The target, a DUF2007 domain-containing protein from Virgibacillus: MEKVKKMDAYYRTESNAESAKAKLETLKVEKVLVERVPDSSRNGLMEVIKNMFTDDTKDHHHDPQILHVEVADEDFAEANKIVQESEGFISKE

The starting binder, a nanobody (VHH): QVQLQESGGGLVQPGGSLRLSCAASGSTFSILLMGWYRQPPGKQREWVATINKDGKIKYADSVKGRFAISRDNAKNTVYLQMNDLKPEDTAVYYCNAVARHTISWGQGTQVTVSS

A model of the two together, with the target as the first chain:
Amino acid sequence: MEKVKKMDAYYRTESNAESAKAKLETLKVEKVLVERVPDSSRNGLMEVIKNMFTDDTKDHHHDPQILHVEVADEDFAEANKIVQESEGFISKE
Amino acid sequence: QVQLQESGGGLVQPGGSLRLSCAASGSTFSILLMGWYRQPPGKQREWVATINKDGKIKYADSVKGRFAISRDNAKNTVYLQMNDLKPEDTAVYYCNAVARHTISWGQGTQVTVSS
Repeated sequence: MEKVKKMDAYYRTESNAESAKAKLETLKVEKVLVERVPDSSRNGLMEVIKNMFTDDTKDHHHDPQILHVEVADEDFAEANKIVQESEGFISKE
Repeated sequence: QVQLQESGGGLVQPGGSLRLSCAASGSTFSILLMGWYRQPPGKQREWVATINKDGKIKYADSVKGRFAISRDNAKNTVYLQMNDLKPEDTAVYYCNAVARHTISWGQGTQVTVSS
């Protein structure tokens, strides 16, 4: 029986998120999905994400992205490494 | 990993002032952005102010002119000076730090503005 671990990672640009997605798809993944951070989000973490990336005027045309990952437990460490090396951010509460 | 500790909250009358502190420890050299957020009773957490590693500061419109964020790099501490406090400023105030790989929250400090 194979266990799956979940993580959400945050990216400044769609290009970075899609590149990370492609690398993650070489692992034993159940889900790798990129979606835009909703403009109407009101929870505290989404406010942090918006503030983190809207401070950079050079790339103001790109909306922050969420990368949803469900990966086999044995690949979780490699998935984490891919996210960190691709400039993704993981929230710890 | 970055750990955050807020202090300075309390009970104050309308028009009063408080100064919040947020001390960062751990991998503080990797911090890119620090900020203050608040959660009013029965509402979602909302942004108040941020300061990035280059010292660029931004404020929510509701606090401009009344609140001032500052940083002491030697102490790895960020402050929020809150002046002319109003009942609507009542909230739990949270410190947040964005580091290279992680986003960290403090435990929160209660600010109550009541006559």

The site combined a helical stretch of the target, bearing L45, V48, N51 and M52, with a strand running from F89 to K92. In the binder's CDR3, H101 and I103 paired with that strand through backbone hydrogen bonds, while L33 in CDR1 and framework residues Y37 and W47 lay against the helix. Numbering is sequential along each chain, not by an antibody scheme. All structures and binding effects were computed, not measured.

## Candidate 1: three aromatics

The first mutations were L32Y, T102F and S104W. Binder L32 had rested on target F89, T102 lay against target K92, and S104 grazed that lysine. This binder was predicted to outperform the starting design and became the parent sequence. F102 now spread across target Q84, I90 and K92, and W104 leaned on K92, while Y32 only brushed target M52 and D55. Broader cover of the strand probably helped, though no mutation was tested alone.

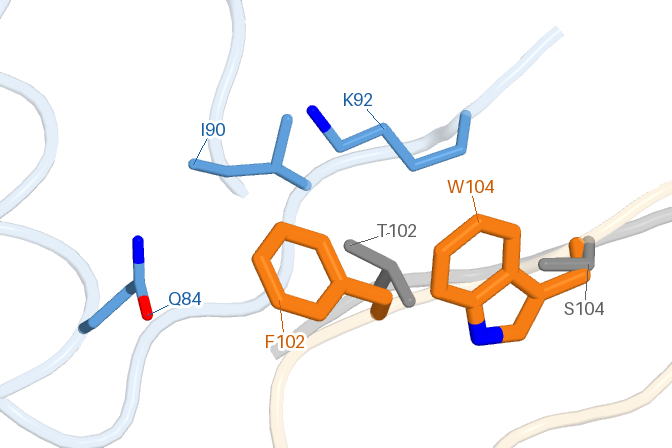
T102F and S104W beside target Q84, I90 and K92, with old side chains gray, new ones orange and target residues blue. Throughout, dashed lines are the polar contacts of just the one model drawn; the description keeps to bonds found in a majority of the models.

## Candidate 2: aspartate at 33

Y32L, L33D and V98I changed the residues around target M52, where binder L33 also touched target N51, and V98 target F89. Predicted recognition was far poorer, and no reliable pose emerged. Placing a carboxylate against methionine may have been costly.

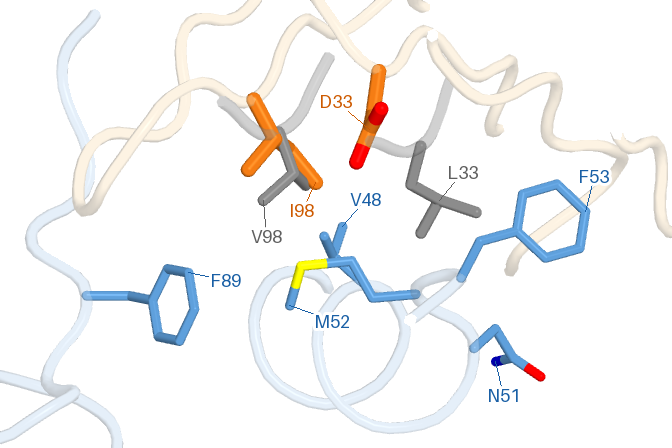
V98I and L33D near target V48, N51, M52 and F89.

## Candidate 3: aspartate at 104

Y32V and V98I again altered the neighbors of target M52, while W104D replaced the indole lying on target K92. With these in the sequence, computed affinity was lower and the pose uncertain. Aspartate can pair with lysine, but perhaps could not replace a ring along its aliphatic stem.

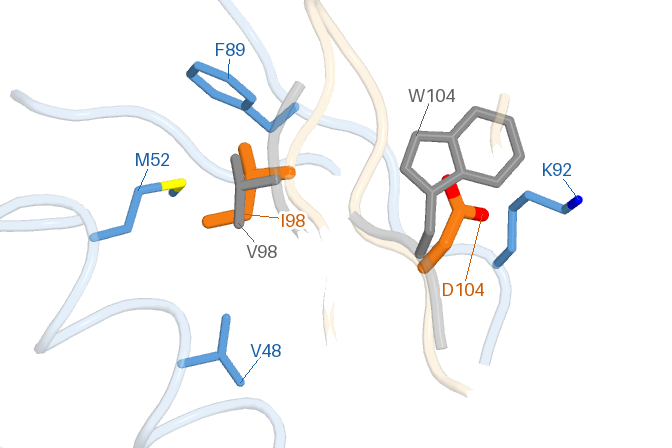
V98I and W104D with target V48, M52, F89 and K92.

## Candidate 4: all three loops

Y32L came with K56P, K58H and I103E. Binder K56 had touched target D56, K58 hydrogen-bonded to target T54, and I103 sat among target L45, V48, M52 and F89. The result was likely a far poorer binder than the parent sequence. It could not be placed reliably, but burying a charge in that hydrophobic patch was the obvious suspect.

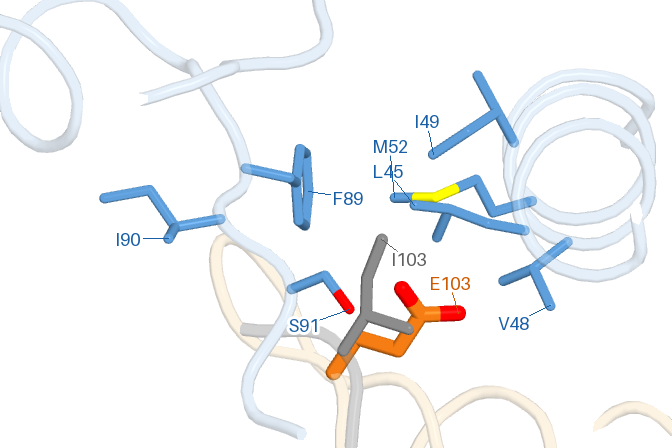
I103E, laid onto the earlier design's pose, among target L45, V48, M52 and F89.

## Candidate 5: a CDR1 pair

Y32W enlarged a ring that skimmed target M52 and D55, and L33I reshaped the leucine against target N51 and M52. The pair underperformed the parent sequence in modelled binding. Without a dependable pose, there were no contacts to explain the loss.

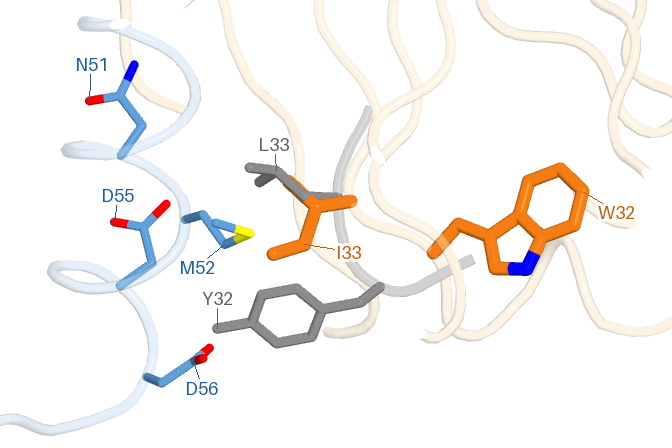
L33I and Y32W beside target N51, M52, D55 and D56.

## Candidate 6: leucines and a methionine

K58L, V98L, H101M and I103L arrived together. Binder K58 had hydrogen-bonded to target T54, and H101 to the backbone of target Q84 and G88, while V98 and I103 shared target M52 and F89. Computed recognition was much poorer, with no settled pose. Methionine cannot make histidine's side-chain hydrogen bonds, and the leucines may have fitted badly.

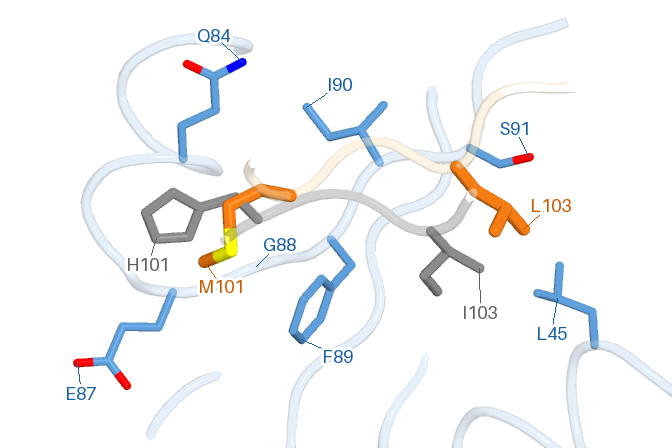
I103L and H101M near target L45, Q84, G88 and F89.

## Candidate 7: CDR1 and CDR3 together

Next came L33A, M34V, A99E and R100L. Binder L33 had lain on target N51 and M52, R100 grazed target F89, and M34 and A99 made no lasting contact. Predicted affinity was far higher, and this became the parent sequence.

The binder shifted. A33 and Y32 settled on target V48, L100 reached target M52 and F53, and binder Y37 left target E47, V48 and N51 for L45. E99 only skimmed the target, and V34 stayed clear. A smaller residue at 33 and a nonpolar one at 100 plausibly seated the helix better, although the four effects could not be separated.

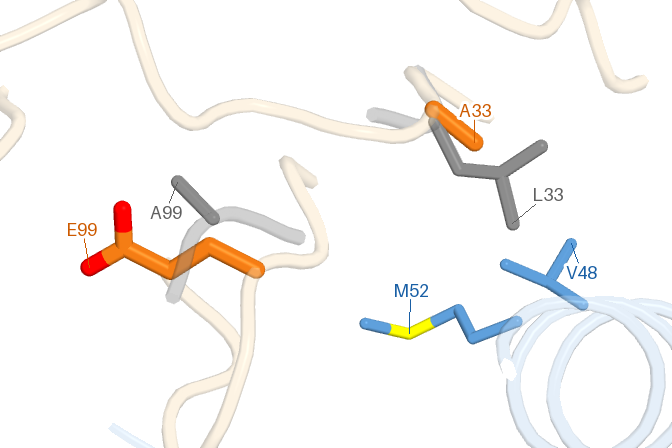
L33A and A99E near target V48 and M52, with the old binder laid onto the new pose.

## Candidate 8: CDR2 and position 103

T50N, K58M and I103L altered, respectively, a contact with target V48, a salt bridge to target E47, and the side chain now lodged among target Y10, L45 and F89. This was likely a much weaker binder, and its placement was unresolved. I103L had now featured in two large losses, hinting that branching mattered as well as hydrophobicity.

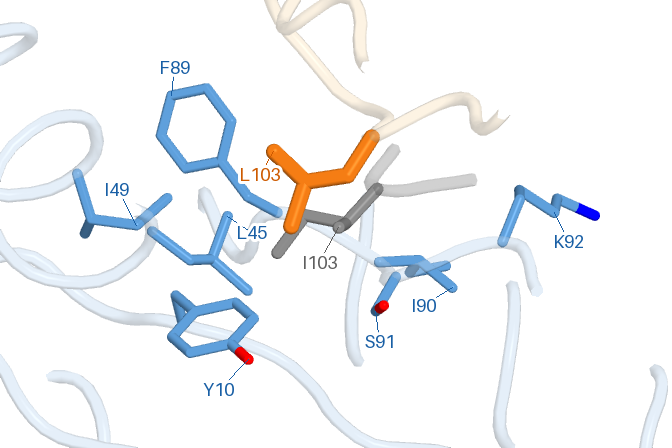
I103L among target Y10, L45, I49 and F89.

## Candidate 9: two rings and a serine

A33W and T50F enlarged two residues touching target V48, and H101S shortened the one against target Q84. The variant was predicted to fall far short of the parent sequence. No trustworthy pose emerged, but two large rings may have crowded the helix.

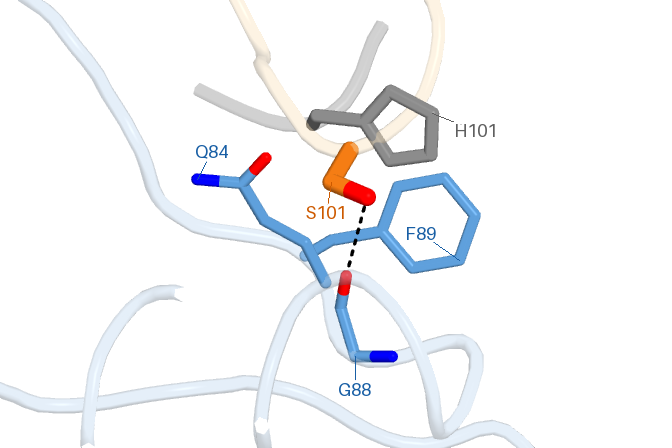
H101S beside target Q84, G88 and F89.

## Candidate 10: phenylalanine at 103

E99D shortened a residue at the fringe of target M52 and F89, and I103F put a ring where isoleucine met target Y10, L45 and F89. Modelled recognition was far poorer, with no clear binding mode. The ring was perhaps too bulky for that space.

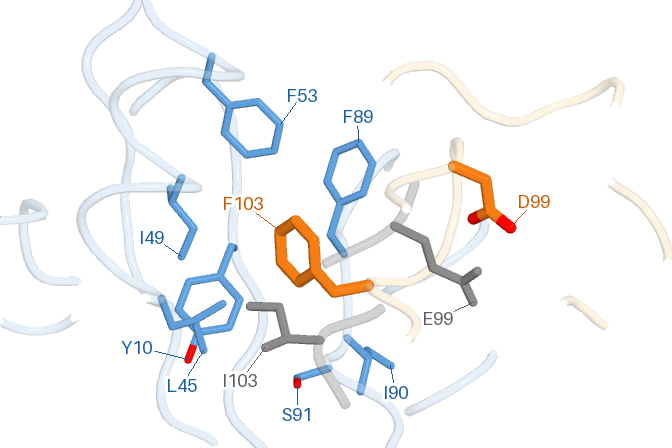
I103F and E99D with target Y10, L45, F53 and F89.

## Candidate 11: a hydroxyl and a methyl

Y32F and I103V each trimmed a single group. Binder Y32 had covered target V48 and M52 and hydrogen-bonded to the backbone of target N51, while I103 touched target Y10, L45 and F89. Expected affinity dropped sharply. In a shifted pose, F32 lost steady contact, and V103 kept its strand pairing and target Y10 but exchanged target L45 and F89 for M52. Either missing group may have helped hold the helix in place.

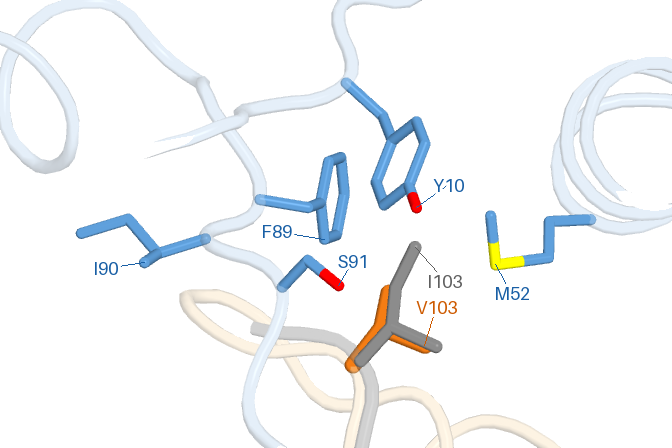
I103V near target Y10, M52 and F89, with the old binder laid onto the new pose.

## Candidate 12: four loop positions

Y32I, E99Q, H101F and W104S changed the tyrosine on the helix, the peripheral glutamate, and the rings against target Q84 and K92. The combination was likely far worse at binding than the parent sequence. Its pose was doubtful, and losing several contacts at once could account for that.

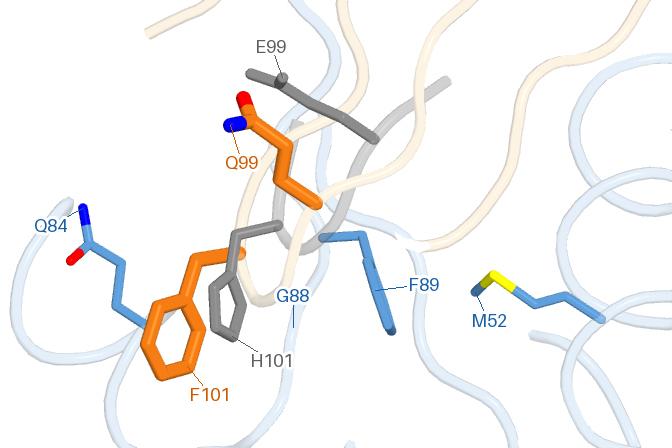
H101F and E99Q near target M52, Q84, G88 and F89.

## Candidate 13: positions 99 and 100

E99Y replaced the lightly engaged glutamate, and L100A cut back the leucine on target M52 and F53. This binder was computed to underperform the parent sequence by a wide margin. Neither new residue held a contact, and binder Y32 and A33 both came off target V48. The leucine may have supported packing beyond its own.

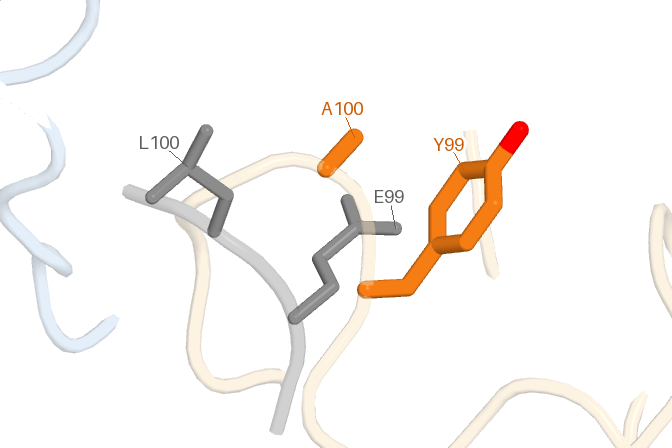
L100A and E99Y, with the old binder laid onto the new pose and no target residue near enough to draw.

## Candidate 14: two isoleucines

E99I was paired with F102I, which replaced the ring spanning target Q84, I90 and K92. Predicted recognition was much poorer. The pose moved, I102 kept only target K92, I99 found no stable partner, and CDR1 again released target V48. The ring's breadth probably mattered, though the loss of E99, shared with the previous candidate, could also have contributed.

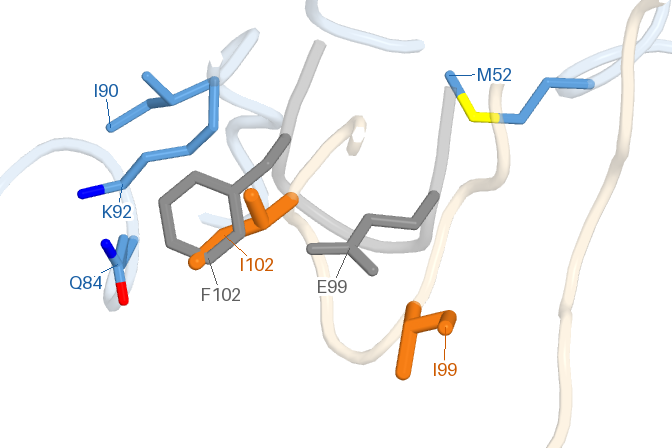
F102I and E99I with target M52, Q84, I90 and K92.

## Candidate 15: aromatics at 100 and 103

L100F and I103Y put rings in place of the leucine on target M52 and F53 and the isoleucine on target Y10, L45 and F89. With both present, modelled affinity was far lower and no convincing pose remained. As with I103F, overfilling the space at 103 was a plausible cause.

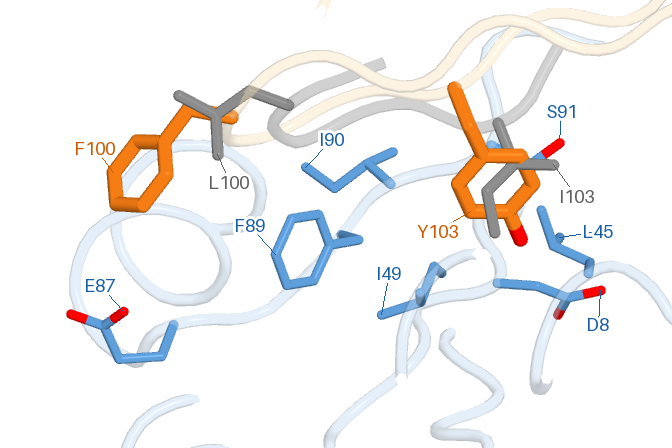
I103Y and L100F near target D8, L45, I49 and F89.

## Candidate 16: glycine, threonine and different rings

A33G removed the methyl on target V48, N96T altered a glancing contact with target L45, and F102W and W104Y changed the rings around target K92. This was likely a far weaker binder, with an undetermined pose. Glycine may have loosened CDR1, or the new rings may have suited the strand less well.

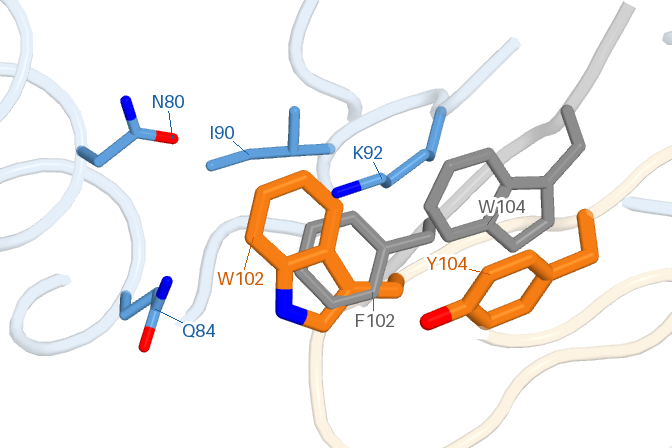
F102W and W104Y beside target N80, Q84, I90 and K92.

## Candidate 17: aspartates in CDR2

N52D changed a binder residue with no lasting target contact, and K58D reversed the charge that paired with target E47. This binder was predicted to outperform the parent sequence, and both mutations were kept. Neither aspartate engaged the target steadily. Binder W47 gained target N43, while T50 left target V48. These contacts did not explain the gain, but the salt bridge appeared dispensable.

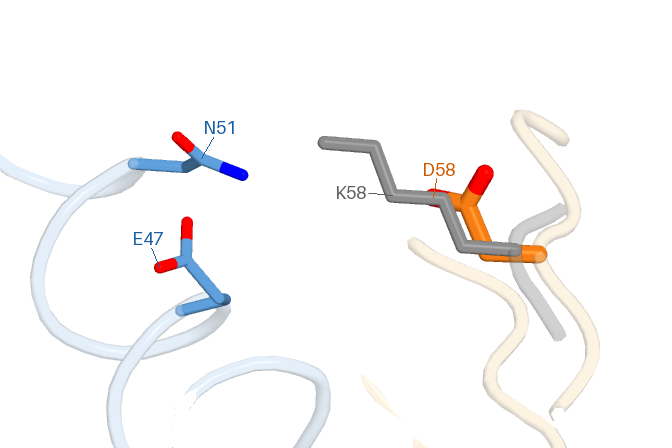
K58D near target E47 and N51.

## The resulting design

Candidate 17 was the best overall, with predicted binding far better than at the start. It carried L32Y, T102F and S104W from candidate 1, L33A, M34V, A99E and R100L from candidate 7, and its own N52D and K58D.

Its sequence: QVQLQESGGGLVQPGGSLRLSCAASGSTFSIYAVGWYRQPPGKQREWVATIDKDGKIDYADSVKGRFAISRDNAKNTVYLQMNDLKPEDTAVYYCNAVELHFIWWGQGTQVTVSS

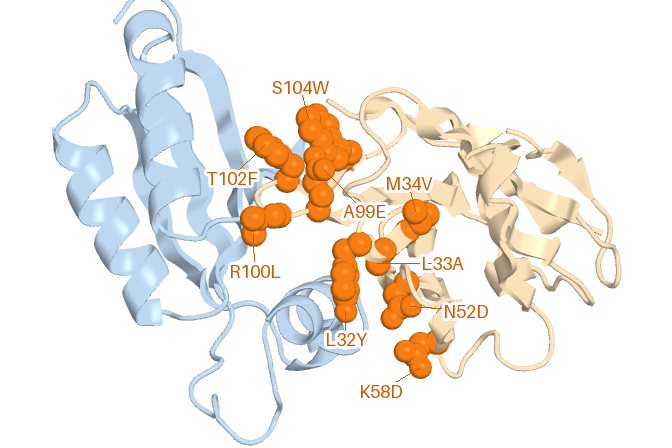
The final complex, with the target pale blue, the binder pale orange and side chains that differ from the start as orange spheres.

## What the target wants

The predictions favored a CDR3 that paired with target I90 and K92 through the backbone of H101, I103 and the adjoining W105. They favored isoleucine at 103, against target Y10, L45 and F89, histidine at 101, hydrogen-bonded to the backbone of target Q84, and broad aromatics, F102 and W104, around target K92. Along the helix, they favored tyrosine at 32 for packing and hydrogen bonding, small nonpolar A33 and V98 on target V48, and leucine at 100 on target F53, with binder Y37 on target L45. Acidic residues were accommodated at binder positions 52, 58 and 99, outside or at the edge of the interface.

The predictions disfavored charge in the hydrophobic patch, bulk or glycine at 33, and trimming the side chains at 32, 100, 102 or 104. Every candidate that replaced I103, even with leucine or valine, was predicted to bind far worse. Because mutations always came in groups, each single-position preference remains an inference.